Scientist: The target is a bacterial Trm112 family protein: MSGLNPELLEILVCPDTRRSLKLADASLVERVNQFIRSGKVTNRGGQKVTEPVDGGLTPEGSGPQLFYPIREEIPVLLVEEGISLESLKD

The starting antibody Fv, with each chain numbered sequentially and its residues prefixed H: (heavy) or L: (light), is: VH: EVKLVESGGGLVQPGGSLKLSCAASGINFKDYSMSWVRQTPEKRLEWVAYISQGSSTKYYPDTVKGRFTISRDNAKNSLYLQMSSLRSEDTAMYYCARYEYDKILPGFMDVWGAGTTVTVSS VL: DIQMTQSPSSLSASLGGKVTITCKASQDVKSRFAWYQHKPGKGPRLLIQYAKTLQPDIPSRFTGSGSGRDYSFSISNLEPEDIAIYYCLQDGVISTFGGGTQLEIK

Modelled complex:
Amino acid sequence: MSGLNPELLEILVCPDTRRSLKLADASLVERVNQFIRSGKVTNRGGQKVTEPVDGGLTPEGSGPQLFYPIREEIPVLLVEEGISLESLKD
Amino acid sequence: EVKLVESGGGLVQPGGSLKLSCAASGINFKDYSMSWVRQTPEKRLEWVAYISQGSSTKYYPDTVKGRFTISRDNAKNSLYLQMSSLRSEDTAMYYCARYEYDKILPGFMDVWGAGTTVTVSS
Amino acid sequence: DIQMTQSPSSLSASLGGKVTITCKASQDVKSRFAWYQHKPGKGPRLLIQYAKTLQPDIPSRFTGSGSGRDYSFSISNLEPEDIAIYYCLQDGVISTFGGGTQLEIK
């Protein structure tokens, strides 16, 4: 699993909304990481997220604004590991 | 052993209502998204409702949207389908199904019940 | 909405033979595609997911292939227990089954 395979990315779906996923852009990743470094991120499973992410996957289209972490090129597509982007605020 | 058991089927008149239940055992029910699927008398399979683990997402095809409501009670390990404004074309065997739980490749409906029959007839 | 055209609607074949069932989607479904077997009195059984990945306990004489819009499913060395209705499924926000194929063995 060296790098996120483009063919794998095409078949990935959000475990909640079942919509296709896309890579988060660098600005979104950095915004999420700023909140993580501030200790302000709790995932949907209720666990505090303390380690910065290398990237993320977000559902395409309308619906819940979710972010699934990628660390060392490995995504974790579990509902409880998702981060609600609407919950991120100063 | 994972087991899904549907109940609540029966005979109902057109325009009537019926609530189906699906009891899950042998799994941590709250971890699984679920669907209802029906088989018509013509042996067609038709997906009719989807619900995510925490009920934040629900989907229906246009054929039942506005008439059917999927819900779940994770504390009771139970899935429900409230059907209203029933029509003869809703006559079918109704199955509940769970989606495989996988952290990388979200799976397909892998465990199904044996079904409960709904007959909509005058 | 995605339409799934499954062919043929029925098949009759000899024991030990081979059959092939096809499904064509109205648009690219990106291999989010599965094959199910359904026998009376039971719920459907998942045989193959992601177009070609066999589920545990499914014999290797069942095979799946295809991509994009065009998918195939084959059973070789037919056995009496293979008498069933077979369905393709595309998975997504909307899930759509093919019309089914009744397999008989004579």
């Amino acid at each position: 699993m060296s790098g996120l395979n483009p063919e794998l990315l095409e078949i990935l779906v959000c475990p909640d909304t079942r919509r296709s996923l896309k890579l988060a852009d660098a600005s979104l990743v950095e915004r999420v990481n700023q909140f993580i470094r501030s200790g302000k991120v709790t995932n949907r499973g209720g666990q505090k997220v303390t380690e910065p992410v290398d990237g993320g996957l977000t559902p395409e289209g309308s619906g819940p604004q979710l972010f699934y972490p990628i660390r060392e090129e490995i995504p974790v597509l579990l509902v409880e590991e998702g981060i609600s982007l609407e919950s991120l605020k100063d | 052993e994972v087991k899904l058991v549907e109940s609540g089927g029966g005979l109902v008149q057109p325009g009537g209502s019926l609530k189906l239940s699906c009891a899950a055992s042998g799994i941590n029910f709250k971890d699984y998204s679920m669907s209802w699927v029906r088989q018509t008398p013509e042996k067609r399979l038709e997906w009719v409702a989807y619900i995510s683990q925490g009920s934040s997402t629900k989907y229906y095809p246009d054929t039942v949207k506005g008439r059917f409501t999927i819900s779940r009670d994770n504390a009771k390990n139970s899935l429900y389908l409230q059907m209203s404004s029933l029509r003869s074309e809703d006559t079918a065997m109704y199955y509940c199904a769970r989606y495989e739980y996988d952290k990388i490749l979200p799976g397909f409906m892998d465990v199904w019940g044996a079904g409960t029959t709904v007959t909509v007839s005058s | 909405d995605i339409q799934m055209t499954q062919s043929p609607s029925s098949l009759s074949a000899s024991l030990g033979g081979k059959v092939t069932i096809t499904c064509k989607a109205s648009q690219d479904v990106k291999s989010r595609f599965a094959w199910y077997q359904h026998k009376p009195g039971k719920g459907p059984r998942l045989l193959i997911q992601y177009a070609k990945t066999l589920q545990p306990d499914i014999p290797s004489r069942f095979t799946g292939s295809g991509s994009g819009r065009d998918y195939s499913f084959s059973i070789s060395n037919l056995e009496p227990e293979d008498i069933a209705i077979y369905y393709c499924l595309q998975d997504g926000v909307i899930s759509t089954f093919g019309g089914g194929t009744q397999l008989e063995i004579k």

Colleague: All structures and effects on binding here are computed predictions, not laboratory measurements.

Scientist: What does H:D31K/H:K103R do?

Colleague: It scores above the start and becomes the incumbent. In CDR-H3, H:R103 keeps the backbone hydrogen bond to target L77 and the contact with L78, and also reaches V76. H:K31 brings a positive charge near E80, and H:Y101 gains a hydrogen bond to the V79 backbone. Either mutation could be responsible.

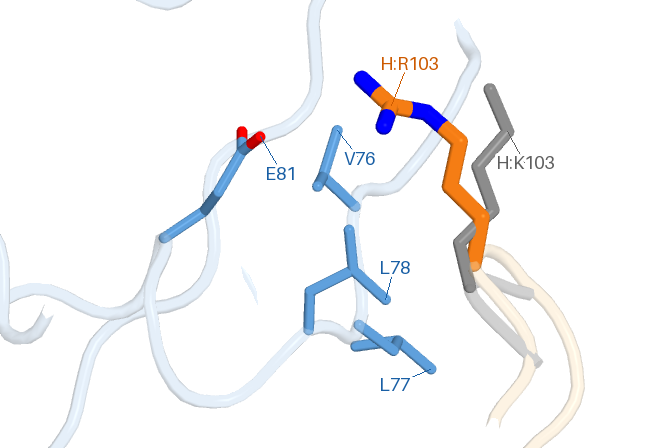
H:K103R beside target V76, L77 and L78, with the old side chain gray, the new one orange and target residues blue. Only one of the repeated predictions is pictured each time, with dashes for its possible hydrogen bonds; the text counts only contacts that most of the models share.

Scientist: And H:R103M/L:V93E?

Colleague: That comes out behind in the prediction. Methionine preserves arginine's contacts, and L:E93 in CDR-L3 adds a salt bridge to R19, but H:Y101 loses its bond to V79. The new charge pair is evidently not enough to carry this variant.

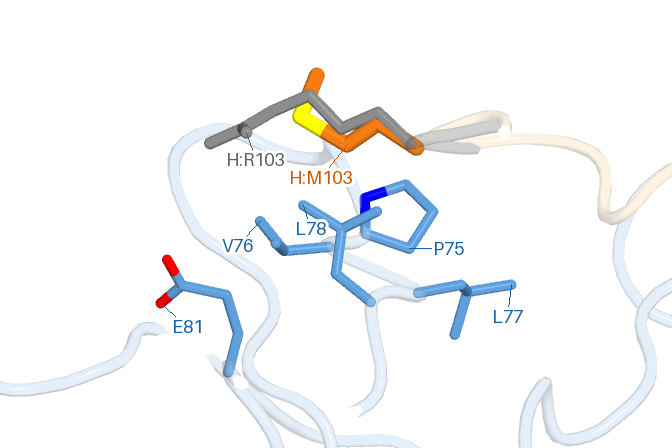
H:R103M with target V76, L77 and L78.

Scientist: How about H:Y50L/H:Y59V in CDR-H2?

Colleague: It scores far below the incumbent. The tyrosines hydrogen-bond to the backbone of D16 and T17 and rest against R18 and T17. Leucine and valine side chains cannot make those bonds, a plausible cause, though the variant has no reliable placement to inspect.

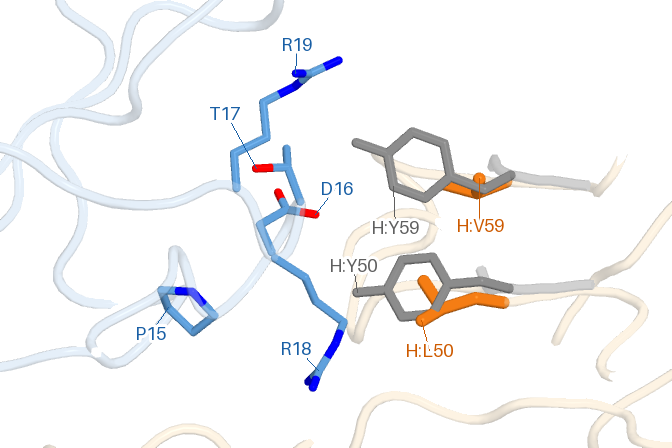
H:Y50L/H:Y59V along target residues P15 to R19.

Scientist: What happens with H:Q53M/L:K30N?

Colleague: The calculation strongly disfavors it. In the incumbent, H:Q53 lies against V79 and L:K30 against the helix residue E10. Removing a positive charge beside that glutamate may hurt, but the new complex is too uncertain to explain the drop.

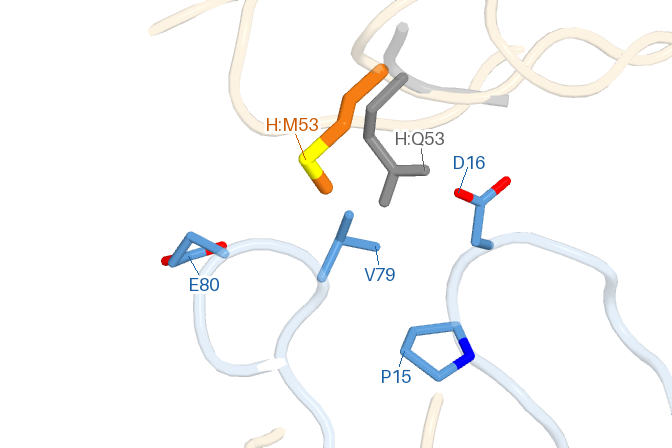
H:Q53M near target P15, D16 and V79.

Scientist: What about H:Y59Q/H:D102G/H:R103K/L:K30R?

Colleague: It is a poorer predicted binder. H:Q59 retains the bond to the T17 backbone without the ring's packing, H:K103 gives up V76, and L:R30 leaves E10 to bond with S20. H:G102 remains marginal, like the aspartate. H:P106 also loses P15 and H:G107 its bond to R18, so the cost may be spread widely.

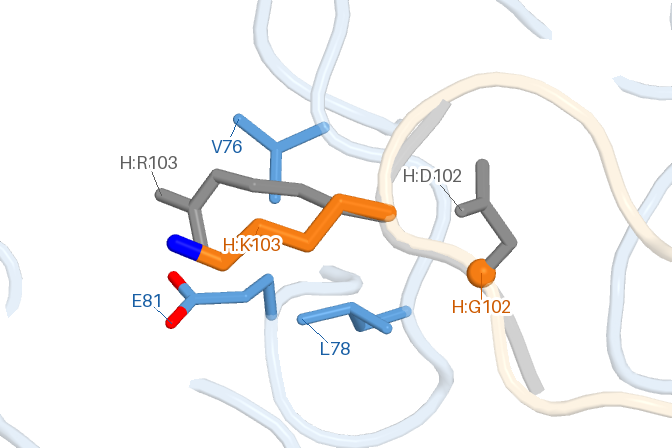
H:R103K/H:D102G near target V76, L78 and E81.

Scientist: How does H:S52F/H:Y101I fare?

Colleague: It comes out far behind, with no dependable binding geometry. Little H:S52 hydrogen-bonds to D16, where phenylalanine would remove the hydroxyl and probably crowd the site. Isoleucine would also forfeit the hydrogen bonds from H:Y101 to V79 and E80, and the effects cannot be separated.

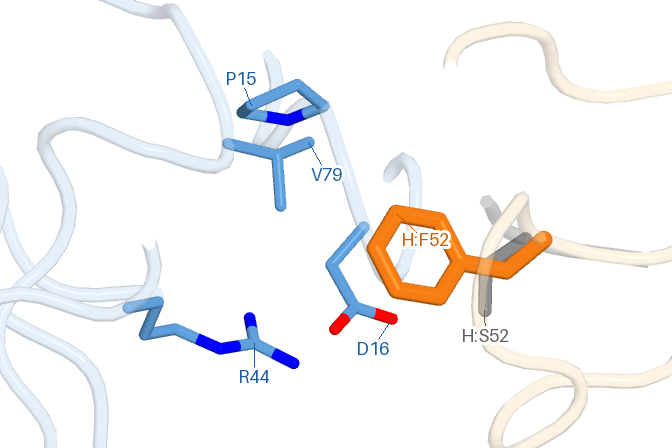
H:S52F with target P15, D16 and R44.

Scientist: And H:Y101W/H:P106L, both in CDR-H3?

Colleague: This is a much poorer predicted binder. Proline nestles among V13, P15 and L77, whereas leucine reaches only V13. Tryptophan keeps L78 but trades V79 and E80 for a bond to the L77 backbone. H:Q53 and H:R103 lose their packing too, suggesting that the added bulk unseats the loop.

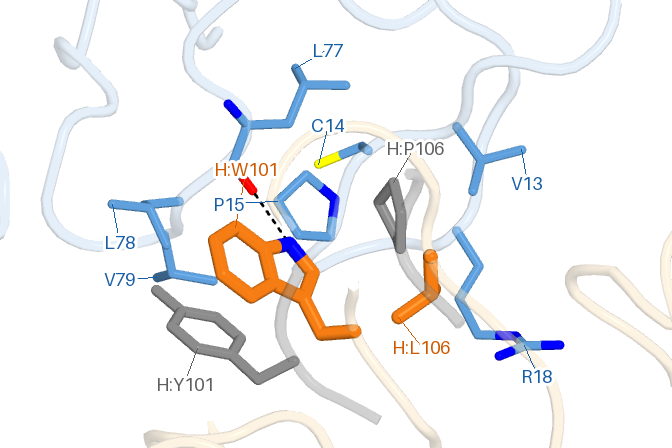
H:P106L/H:Y101W among target V13, P15, L77 and L78.

Scientist: What does H:Y101N/L:S31K give?

Colleague: It is favored by the calculation and becomes the incumbent. The contacts explain little: asparagine surrenders tyrosine's bonds to V79 and E80 and merely grazes L78, while L:K31, like serine, only brushes I11. Neighboring L:R32 does gain packing against I11. The tyrosine's interactions appear dispensable.

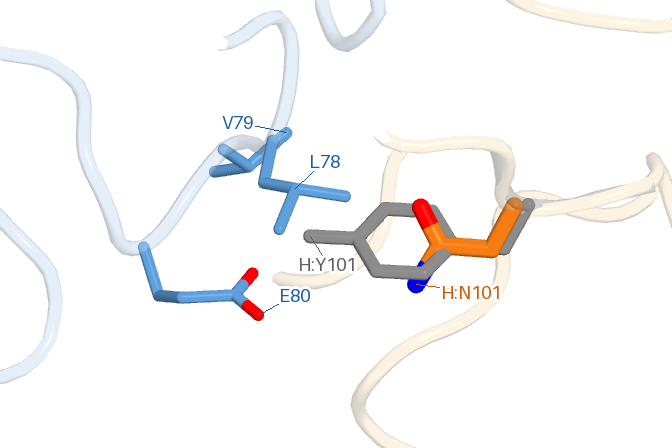
H:Y101N beside target L78, V79 and E80.

Scientist: Where does H:Y50D/H:Y99A land?

Colleague: Far below the incumbent, and the prediction cannot settle on a complex. Both tyrosines flank R18, and aromatic rings suit arginine's flat, charged end. This variant removes both and puts an acid near D16, which may repel it.

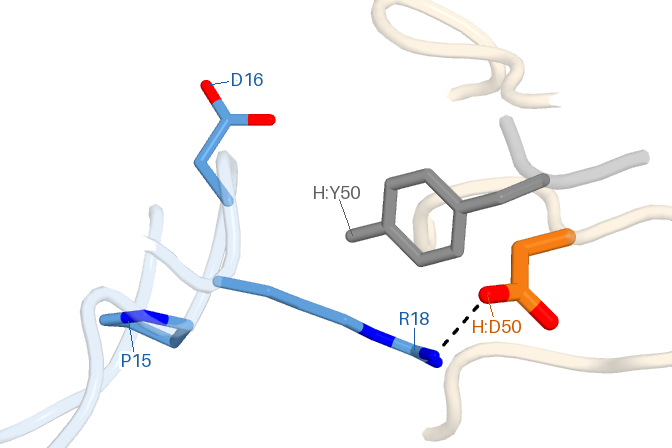
H:Y50D with target P15, D16 and R18.

Scientist: What about H:N101R/H:R103V?

Colleague: It scores about level, so the incumbent stays. H:R101 forms a salt bridge with E80, while H:V103 keeps V76 and the L77 backbone bond but releases L78. Elsewhere H:I104 picks up L8 and L:R32 loses I11. The gains and losses may cancel.

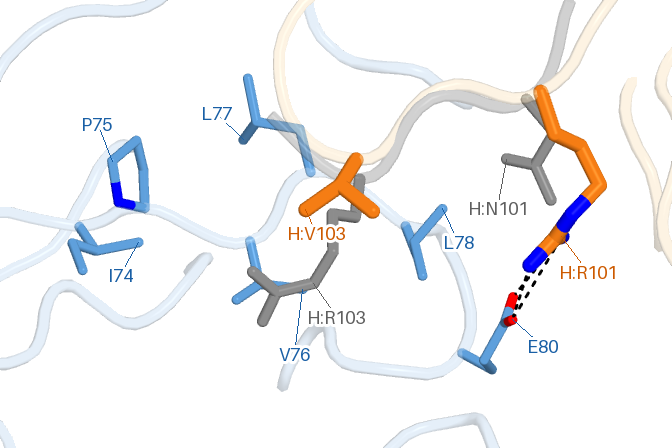
H:R103V/H:N101R near target V76, L77, L78 and E80.

Scientist: And H:S56T/H:R103S?

Colleague: The calculation disfavors it. H:T56 bonds to D16 just as serine does. H:S103 holds L77 and L78 but no longer reaches V76. That lost packing may matter, although threonine's extra methyl could also contribute.

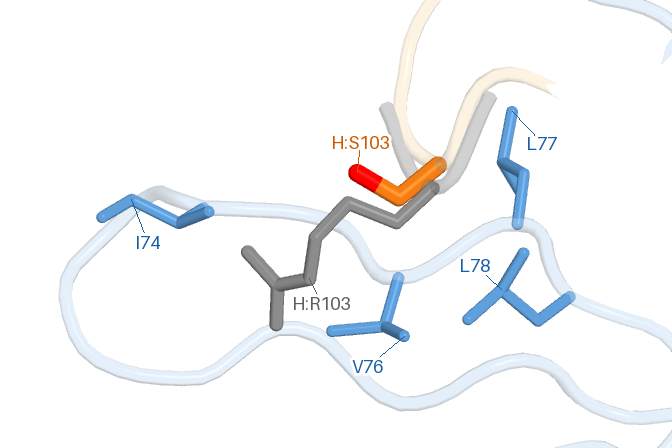
H:R103S beside target V76, L77 and L78.

Scientist: How does H:S33T/H:Y50E/H:Q53D/L:Y50E compare?

Colleague: It falls far behind in the prediction, leaving no trustworthy arrangement. H:S33 is only in light contact with P15 and R18, but H:Y50, H:Q53 and L:Y50 cover R18, V79 and I11, respectively. Acids beside D16 and against hydrophobic V79 and I11 are probably costly, since like charges repel and charged groups resist burial.

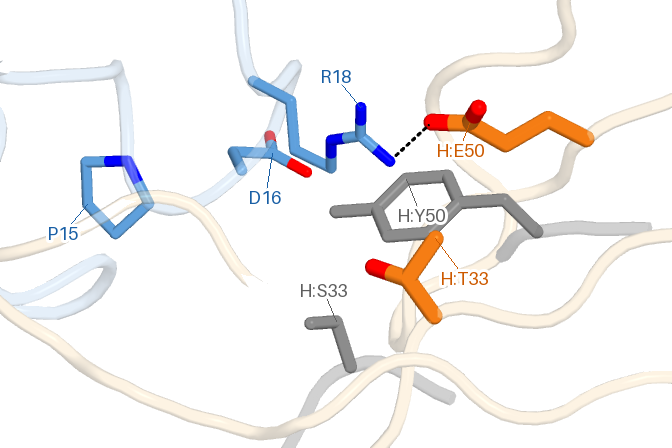
H:Y50E/H:S33T near target P15, D16 and R18.

Scientist: What happens with H:Q53P/H:T57S/H:E100Y/H:P106V?

Colleague: It is a better predicted binder and takes over as incumbent. H:V106 contacts V13, L77 and also P15, which proline misses in the preceding incumbent. H:P53 keeps V79, H:S57 keeps the D16 bond while shifting its packing from T17 to D16, and H:Y100, like the glutamate, makes no lasting contact. New hydrogen bonds reach the target backbone, from H:S33 to P15, H:N101 to L77 and L:R32 to I11. That suggests a closer overall fit, attributable to no single mutation.

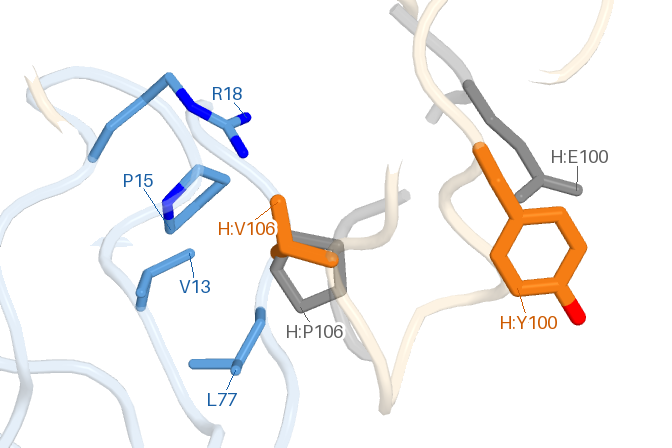
H:P106V/H:E100Y with target V13, P15, R18 and L77.

Scientist: And H:N101V/L:V93I?

Colleague: That scores below the incumbent. H:V101 lacks asparagine's bond to L77 and only skims L78, while L:I93 meets R19 as valine does. H:R103, H:I104 and H:L105 lose L78, P75 and L8, respectively, so CDR-H3 seems to loosen.

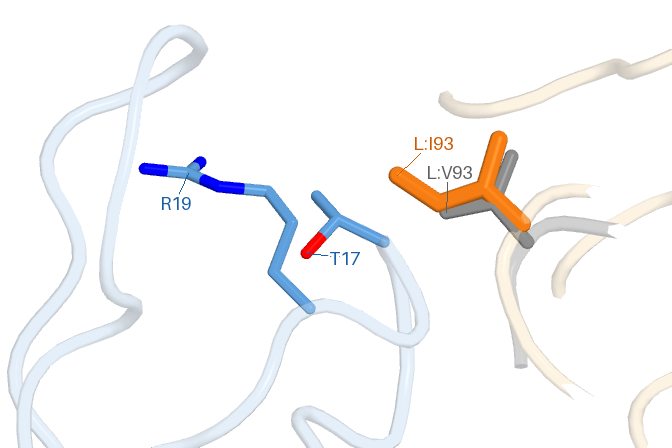
L:V93I beside target T17 and R19.

Scientist: What does H:G54D/L:F33L do?

Colleague: It comes out roughly even and is not kept. Where glycine makes no steady contact, H:D54 forms a salt bridge with R44 but also approaches negatively charged D16, so attraction and repulsion may offset each other. Neither L:F33 nor L:L33 engages the target consistently.

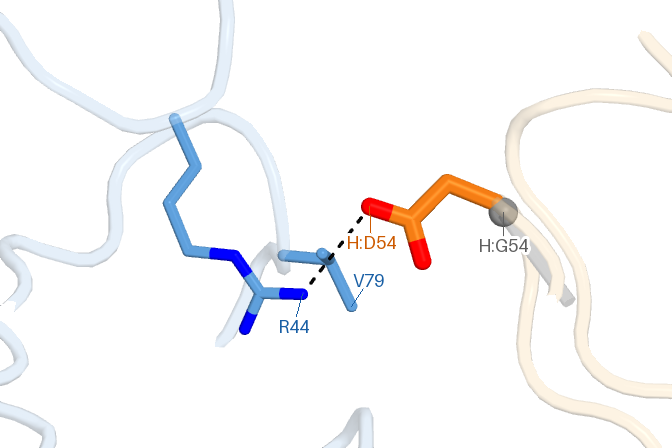
H:G54D near target R44 and V79.

Scientist: Which design is best overall?

Colleague: The one carrying H:D31K/H:Q53P/H:T57S/H:E100Y/H:Y101N/H:K103R/H:P106V/L:S31K. It scores far above the start, with a confidently predicted interface: VH: EVKLVESGGGLVQPGGSLKLSCAASGINFKKYSMSWVRQTPEKRLEWVAYISPGSSSKYYPDTVKGRFTISRDNAKNSLYLQMSSLRSEDTAMYYCARYYNDRILVGFMDVWGAGTTVTVSS VL: DIQMTQSPSSLSASLGGKVTITCKASQDVKKRFAWYQHKPGKGPRLLIQYAKTLQPDIPSRFTGSGSGRDYSFSISNLEPEDIAIYYCLQDGVISTFGGGTQLEIK

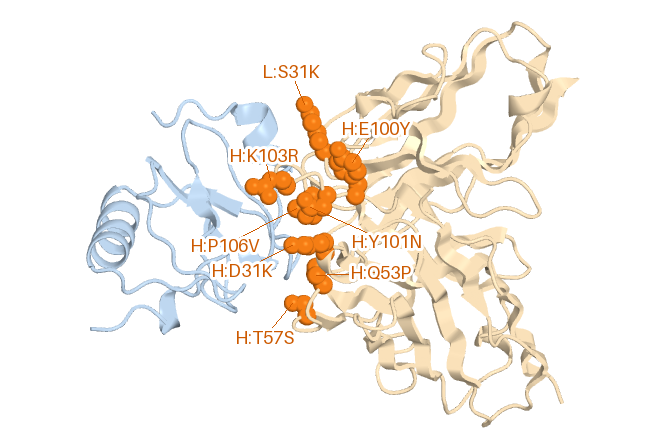
The whole final complex, with the target pale blue, the binder pale orange and side chains that differ from the start as orange spheres.

Scientist: So what does this target want from a binder?

Colleague: Around the target's P15 to R19 loop, the predictions favor small hydroxyl side chains and aromatic rings. H:S52, H:S56 and H:S57 bond to D16, while H:Y50 and H:Y59 bond to the loop's backbone. H:Y50 and H:Y99 flank R18, whose charge is met by acidic L:D91.

On the hydrophobic surface, they favor nonpolar residues that fit: H:I104 at I74 and P75, H:L105 at L8 and I11, the ring of L:Y50 at I11, and compact H:V106 among V13, P15 and L77. Polar H:N101 and the backbone of H:R103 hold L77, with H:K31 pairing with E80 nearby.

Because mutations come in groups, individual preferences remain inferences. Still, the predictions argue against replacing the CDR-H2 tyrosines, adding bulk at H:S52 or H:V106, and putting acids against V79 or I11. They also give no reason to count on an added salt bridge, since variants gaining one at L:E93, H:R101 or H:D54 do not come out ahead.